Student: The target is a GFA family protein from Gammaproteobacteria: MIEKHIQAGGCLCGAIRYQISGPMRDVIACHCQQCQKSSGHHVAATRVAMTDFKLNQSTRLKWFHSSRSAKRGFCENCGSNLFWTKEDGSISIFAGTLDQPCGLRLSKHIFVEDKADYYDLTDNLPKFQKNG
The starting antibody Fv is: VH: EVQLQQSGTVLARPGTSVKMSCKASGYTFKYYLIHWVKQRPGQGLEWIGSIKPRDGITNYKQKFKGKAKLTAVTSASTAYMEVNSLTNEDSAVYYCTRSPNYSVPDYWGQGTLVTVSA VL: DIQMTQTTSSLSASLGDRVTIGCRASQDVDSALNWYQQKPDGAVRLLIYYADNLASGVPSRFSGSGSGTHFSLTISNLEQEDIGTYFCHQNYIGRNTFGSGTKLEIK

Co-folded model of the target and the binder:
Amino acid sequence: MIEKHIQAGGCLCGAIRYQISGPMRDVIACHCQQCQKSSGHHVAATRVAMTDFKLNQSTRLKWFHSSRSAKRGFCENCGSNLFWTKEDGSISIFAGTLDQPCGLRLSKHIFVEDKADYYDLTDNLPKFQKNG
Amino acid sequence: EVQLQQSGTVLARPGTSVKMSCKASGYTFKYYLIHWVKQRPGQGLEWIGSIKPRDGITNYKQKFKGKAKLTAVTSASTAYMEVNSLTNEDSAVYYCTRSPNYSVPDYWGQGTLVTVSA
Amino acid sequence: DIQMTQTTSSLSASLGDRVTIGCRASQDVDSALNWYQQKPDGAVRLLIYYADNLASGVPSRFSGSGSGTHFSLTISNLEQEDIGTYFCHQNYIGRNTFGSGTKLEIK
Repeated sequence: MIEKHIQAGGCLCGAIRYQISGPMRDVIACHCQQCQKSSGHHVAATRVAMTDFKLNQSTRLKWFHSSRSAKRGFCENCGSNLFWTKEDGSISIFAGTLDQPCGLRLSKHIFVEDKADYYDLTDNLPKFQKNG
Repeated sequence: EVQLQQSGTVLARPGTSVKMSCKASGYTFKYYLIHWVKQRPGQGLEWIGSIKPRDGITNYKQKFKGKAKLTAVTSASTAYMEVNSLTNEDSAVYYCTRSPNYSVPDYWGQGTLVTVSA
Repeated sequence: DIQMTQTTSSLSASLGDRVTIGCRASQDVDSALNWYQQKPDGAVRLLIYYADNLASGVPSRFSGSGSGTHFSLTISNLEQEDIGTYFCHQNYIGRNTFGSGTKLEIK
């Protein structure tokens, strides 16, 4: 029997802990303005089915409703940004919150048209002006 | 498979120091904390402290600050604990165990018995 | 410091019994409560993590419940191999404290 892989992660202070029990999408870097403002740079995220996602510690977790359909999860104690979801059966998990090793690779850049002017993208990964 | 192999039994005199080892295999050593746990004969488990091998950052329970010193050699996948100024109260089995960052200790070593006697 | 209390220090039960071991935290630890088994030979094994998650390779007759300050470990259909001492442990925000242990003996 192949044992199921569990990937865990959490915030900087340890008050938010989660685990993932299923397939994880390769990491996508998002350069949109919301990701810039929420993180201080840009966001890199994986995505999983909500049914594969479990919060193990979450009393300090808060949600900011960034639009009618989307919300961003963060730790009220340390400020770490962890999640984005449209509540469509999936959740995006910001890759920097995953415990290492995570086994994932950055695969592409999206919303490059909104990228801040202080840095360049110098890798050979696919780059999309909007959602790729 | 994950294994933590600890060094052998130590017989020591009061006032001396002991340094014990915990050699890890079956996983990427630098990504996991190593914790140390003390158990005196017939007693429960007592957490001593932890070390993050990647950068050497340690965290100790207050009573063990200055008493225990945790180090790690990442290239050798080995963590060490030195206990100084030994007394009879330091006679115990000492376990190492690993955890992901801010997570649960999951694999334990077999323990190192330290006996302090004159 | 967060103190973990296991008021029952020893417990005797018969093969096939359902056994429940309690653990109380001195303050709210969310679900950061774990259960360990120490066999008579000293070997220590994680059974339950974050209150109710069964650790890999642990028989399904072990289960955990609780949150906040009150937690329990249940062993259904007790077997001879379950002899040992059971410790609760909290790891809330990187702090680590063990309970005093509950020794389980088979009548």

Tutor: The structures and binding outcomes here are all predictions, with no affinity measurements behind them.

Student: Numbering each chain sequentially, what's the likely effect of VH S103Y/VL N53R?

Tutor: Likely a large loss in binding. VL Asn53 hydrogen-bonds to target Lys54 and Asn56, while VH Ser103 grazes target Arg17. The mutant has no reliable pose. Arginine may be repelled by Lys54, though the bulky tyrosine could also interfere.

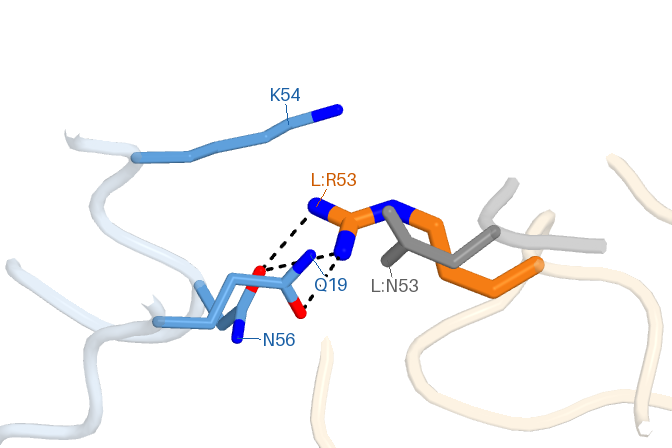
VL N53R near target Gln19, Lys54 and Asn56, with the old side chain gray, the new one orange and target residues blue. The close-ups each come from a single predicted structure, whose polar contacts are dashed; the description keeps to bonds found in a majority of the models.

Student: True or false: VH N101D/VL Y92Q binds less well than the incumbent.

Tutor: True, it is predicted to bind far less well. VH Asn101 makes a backbone hydrogen bond to target Arg17, and VL Tyr92 brushes target Gln57, Thr59 and Arg60. With no trustworthy pose for the mutant, these modest contacts don't explain the drop.

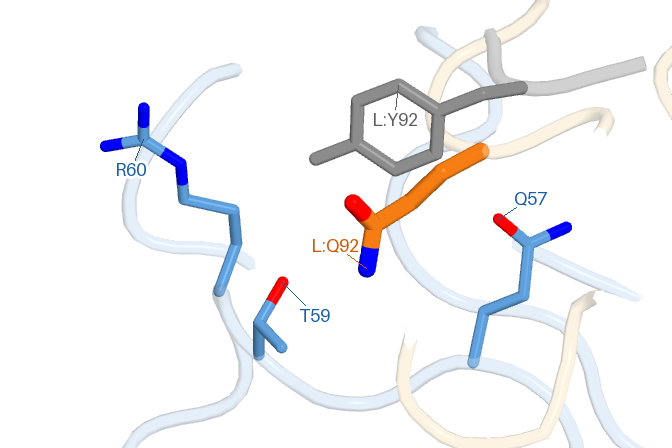
VL Y92Q beside target Gln57, Thr59 and Arg60.

Student: What outcome is expected for VL N91L/I93F?

Tutor: Likely impaired binding. VL Asn91 lightly touches target Gln57, and VL Ile93 rests on target Ala15. Leucine removes a polar group and phenylalanine adds a rigid ring. Either might fit poorly, but the mutant's placement is too uncertain to tell.

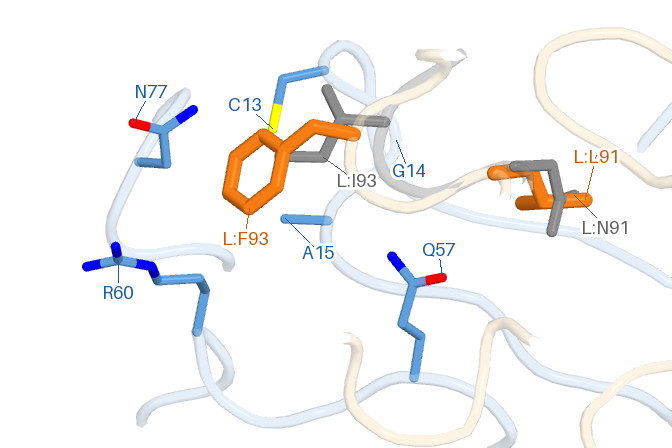
VL N91L/I93F with target Cys13, Gly14, Ala15, Gln57, Arg60 and Asn77.

Student: How's binding affected by VL D30S/Y50Q?

Tutor: Very negatively, by prediction, and no dependable pose remains. VL Asp30 lies against target Gln57 and Thr59, hydrogen-bonding to the Ser58 and Thr59 backbone and the Thr59 side chain. VL Tyr50 covers target Arg17, Asn56 and Gln57. Serine probably cannot replace that network, nor glutamine that broad ring.

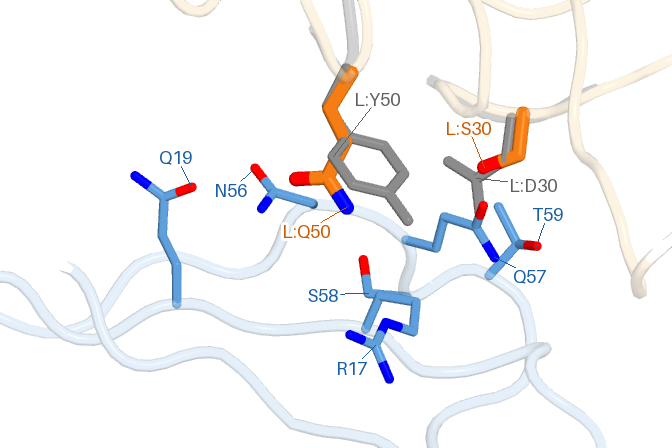
VL D30S/Y50Q, overlaid on the incumbent's pose, with target Arg17, Asn56, Gln57, Ser58 and Thr59.

Student: Were the binder to carry VH Y31H/VL N53R, how would it fare?

Tutor: Likely far worse than the incumbent, with no settled pose. VH Tyr31 leans on target Gln100 and Pro101, where histidine offers a smaller ring. Both mutants with VL Arg53 fare badly, which casts suspicion on it without isolating it.

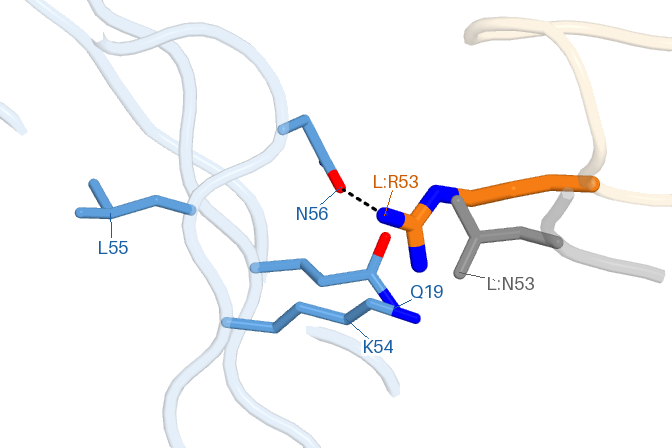
VL N53R with target Gln19, Lys54, Leu55 and Asn56.

Student: What's the likely effect of VH N101E/Y102W?

Tutor: Likely no real change, so the incumbent stays. VH Glu101 loses the backbone hydrogen bond to target Arg17 and only skims it and Asp99. But where VH Tyr102 meets target Gly14, tryptophan spreads across Cys13, Gly14 and Arg17, making its own backbone bond to Arg17. The changes may cancel.

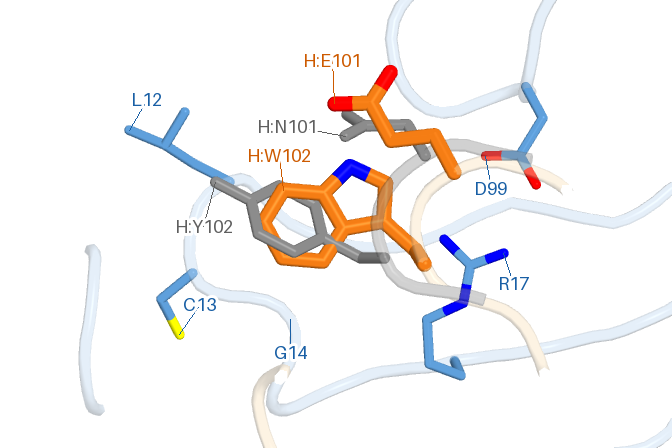
VH N101E/Y102W with target Leu12, Cys13, Gly14, Arg17 and Asp99.

Student: True or false: VH Y31N/Y102D weakens binding.

Tutor: True, the predicted loss is large, and the mutant finds no convincing pose. It gives up the rings against target Pro101 and Gly14. Short polar side chains presumably cover those surfaces poorly.

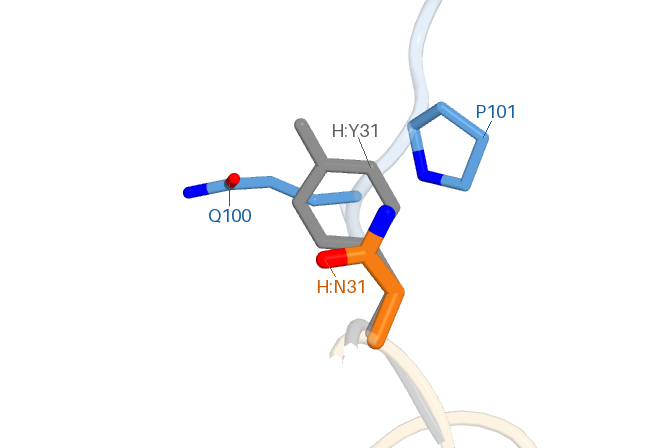
VH Y31N beside target Gln100 and Pro101.

Student: What outcome is expected for VL A32N/Y50S?

Tutor: Likely severely impaired binding, with no reliable placement. VL Ala32 and Tyr50 both sit against target Gln57. Asparagine may crowd it, while serine probably leaves a gap where the ring also covers target Arg17 and Asn56.

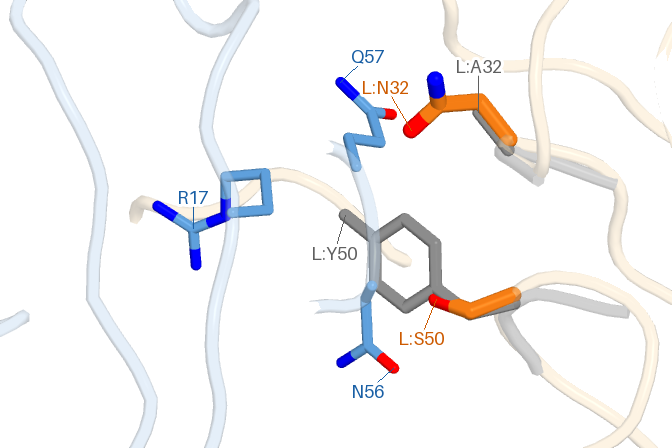
VL A32N/Y50S, overlaid on the incumbent's pose, with target Arg17, Asn56 and Gln57.

Student: How's binding affected by VL S31A/D52V?

Tutor: The prediction is strongly negative, and the pose becomes uncertain. VL Ser31 only brushes target Asn56, but VL Asp52 forms a salt bridge with target Lys54. Valine cannot pair with a charge, making it the likelier cause.

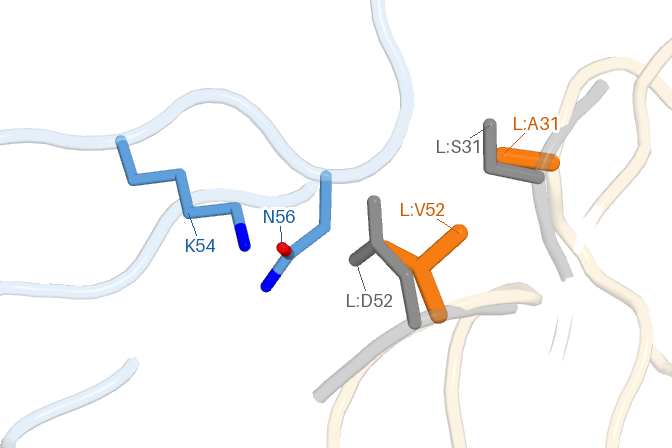
VL S31A/D52V near target Lys54 and Asn56.

Student: How would a binder carrying VH N101S/VL I93V fare?

Tutor: Likely on par with the incumbent, which stays. VH Ser101 keeps the backbone hydrogen bond to target Arg17, so asparagine seems dispensable. The smaller VL Val93 trades packing on target Ala15 for light contact with Cys13 and Gly14.

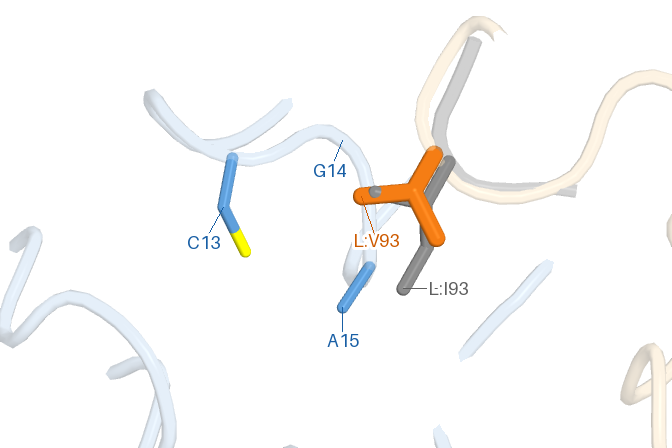
VL I93V with target Cys13, Gly14 and Ala15.

Student: What's the likely effect of VH P53S/VL I93M?

Tutor: Likely a gain in binding, and this mutant becomes the incumbent. VL Met93 keeps the contact with target Ala15 and adds Cys13, plausibly because its flexible, nonpolar chain molds to that loop. Neither proline nor serine at VH 53 steadily touches the target, though an indirect contribution is possible.

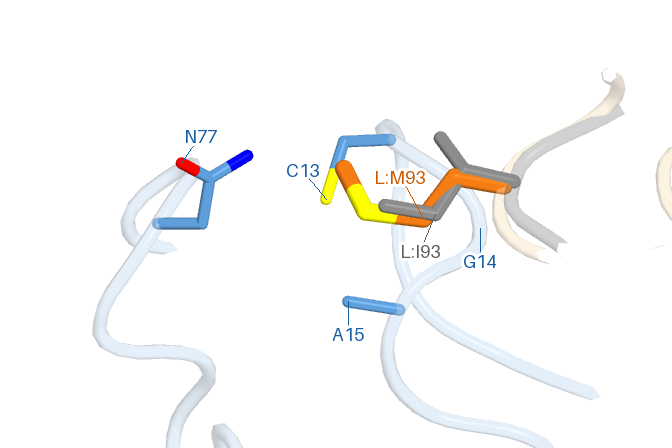
VL I93M with target Cys13, Gly14, Ala15 and Asn77.

Student: True or false: VH Y102F/VL M93N binds less well than this incumbent.

Tutor: True, far less well by prediction, and without a credible pose. In this incumbent, VH Tyr102 touches target Gly14 and hydrogen-bonds to the Leu12 backbone. Phenylalanine lacks its hydroxyl, while VL Asn93 replaces methionine's nonpolar surface against target Cys13 and Ala15. Either could matter.

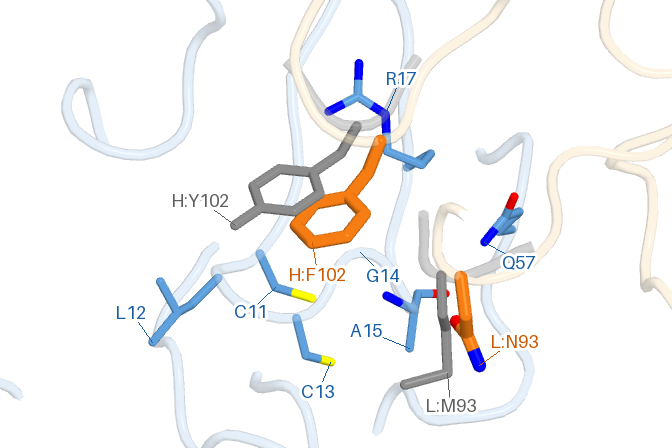
VH Y102F/VL M93N with target Leu12, Cys13, Gly14 and Ala15.

Student: What outcome is expected for VL D30F/S31G?

Tutor: Likely greatly impaired binding, with no clear pose. Phenylalanine cannot make the hydrogen bonds from VL Asp30 to target Ser58 and Thr59. Glycine replaces VL Ser31, which hardly meets target Asn56, and may loosen the binder's loop.

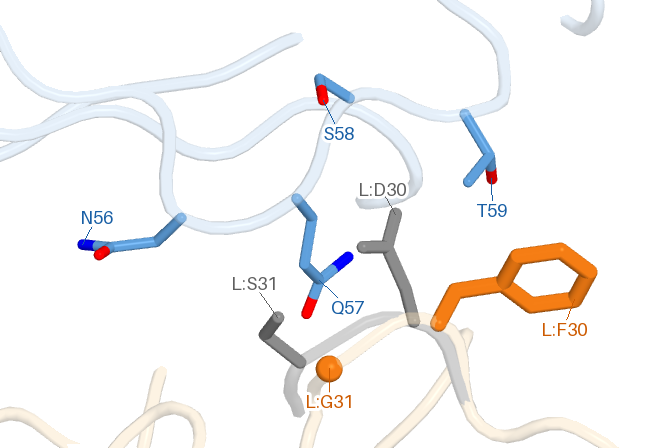
VL D30F/S31G, overlaid on the incumbent's pose, with target Asn56, Gln57, Ser58 and Thr59.

Student: How's binding affected by VH Y102F/S103G?

Tutor: Positively, by prediction, making this the new incumbent. VH Phe102 loses the bond to target Leu12 but lies against both Cys13 and Gly14. VH Gly103, like serine, just grazes target Arg17, and the VH Asn101 bond to Arg17 disappears. Glycine may let the ring settle, though neither mutation is isolated. Since Phe102 is tolerated here, VL M93N looks the likelier cause of the earlier loss.

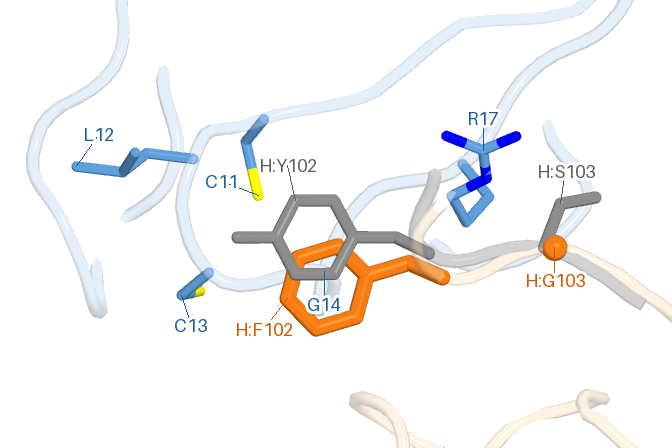
VH Y102F/S103G with target Leu12, Cys13, Gly14 and Arg17.

Student: Which design is best overall?

Tutor: This one, carrying VH P53S/Y102F/S103G and VL I93M. It is predicted to bind far better than the start, with moderate confidence in its interface: VH: EVQLQQSGTVLARPGTSVKMSCKASGYTFKYYLIHWVKQRPGQGLEWIGSIKSRDGITNYKQKFKGKAKLTAVTSASTAYMEVNSLTNEDSAVYYCTRSPNFGVPDYWGQGTLVTVSA VL: DIQMTQTTSSLSASLGDRVTIGCRASQDVDSALNWYQQKPDGAVRLLIYYADNLASGVPSRFSGSGSGTHFSLTISNLEQEDIGTYFCHQNYMGRNTFGSGTKLEIK

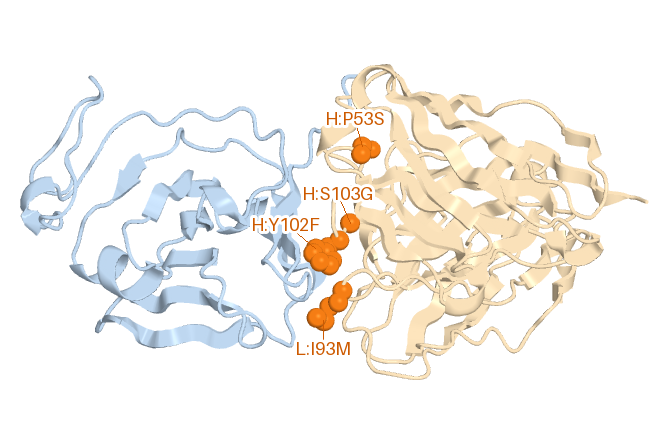
The final complex, with the target pale blue, the binder pale orange and changed side chains as orange spheres.

Student: What does this target want from a binder?

Tutor: The predictions favor nonpolar cover over the target's Cys13 to Ala15 loop, from an aromatic ring at VH 102 and flexible methionine at VL 93. They also favor keeping VH Tyr31 against target Gln100 and Pro101, and VL Tyr50, Tyr92 and small Ala32 around target Gln57.

The favored polar contacts are VL Asp30 with target Ser58 and Thr59, VL Asp52 with target Lys54, and VL Asn53 with target Lys54 and Asn56.

They argue against removing those aspartates, swapping the rings for smaller polar side chains, or placing arginine at VL 53 or asparagine at VL 93. Because the mutations come in pairs, each single-position preference remains an inference.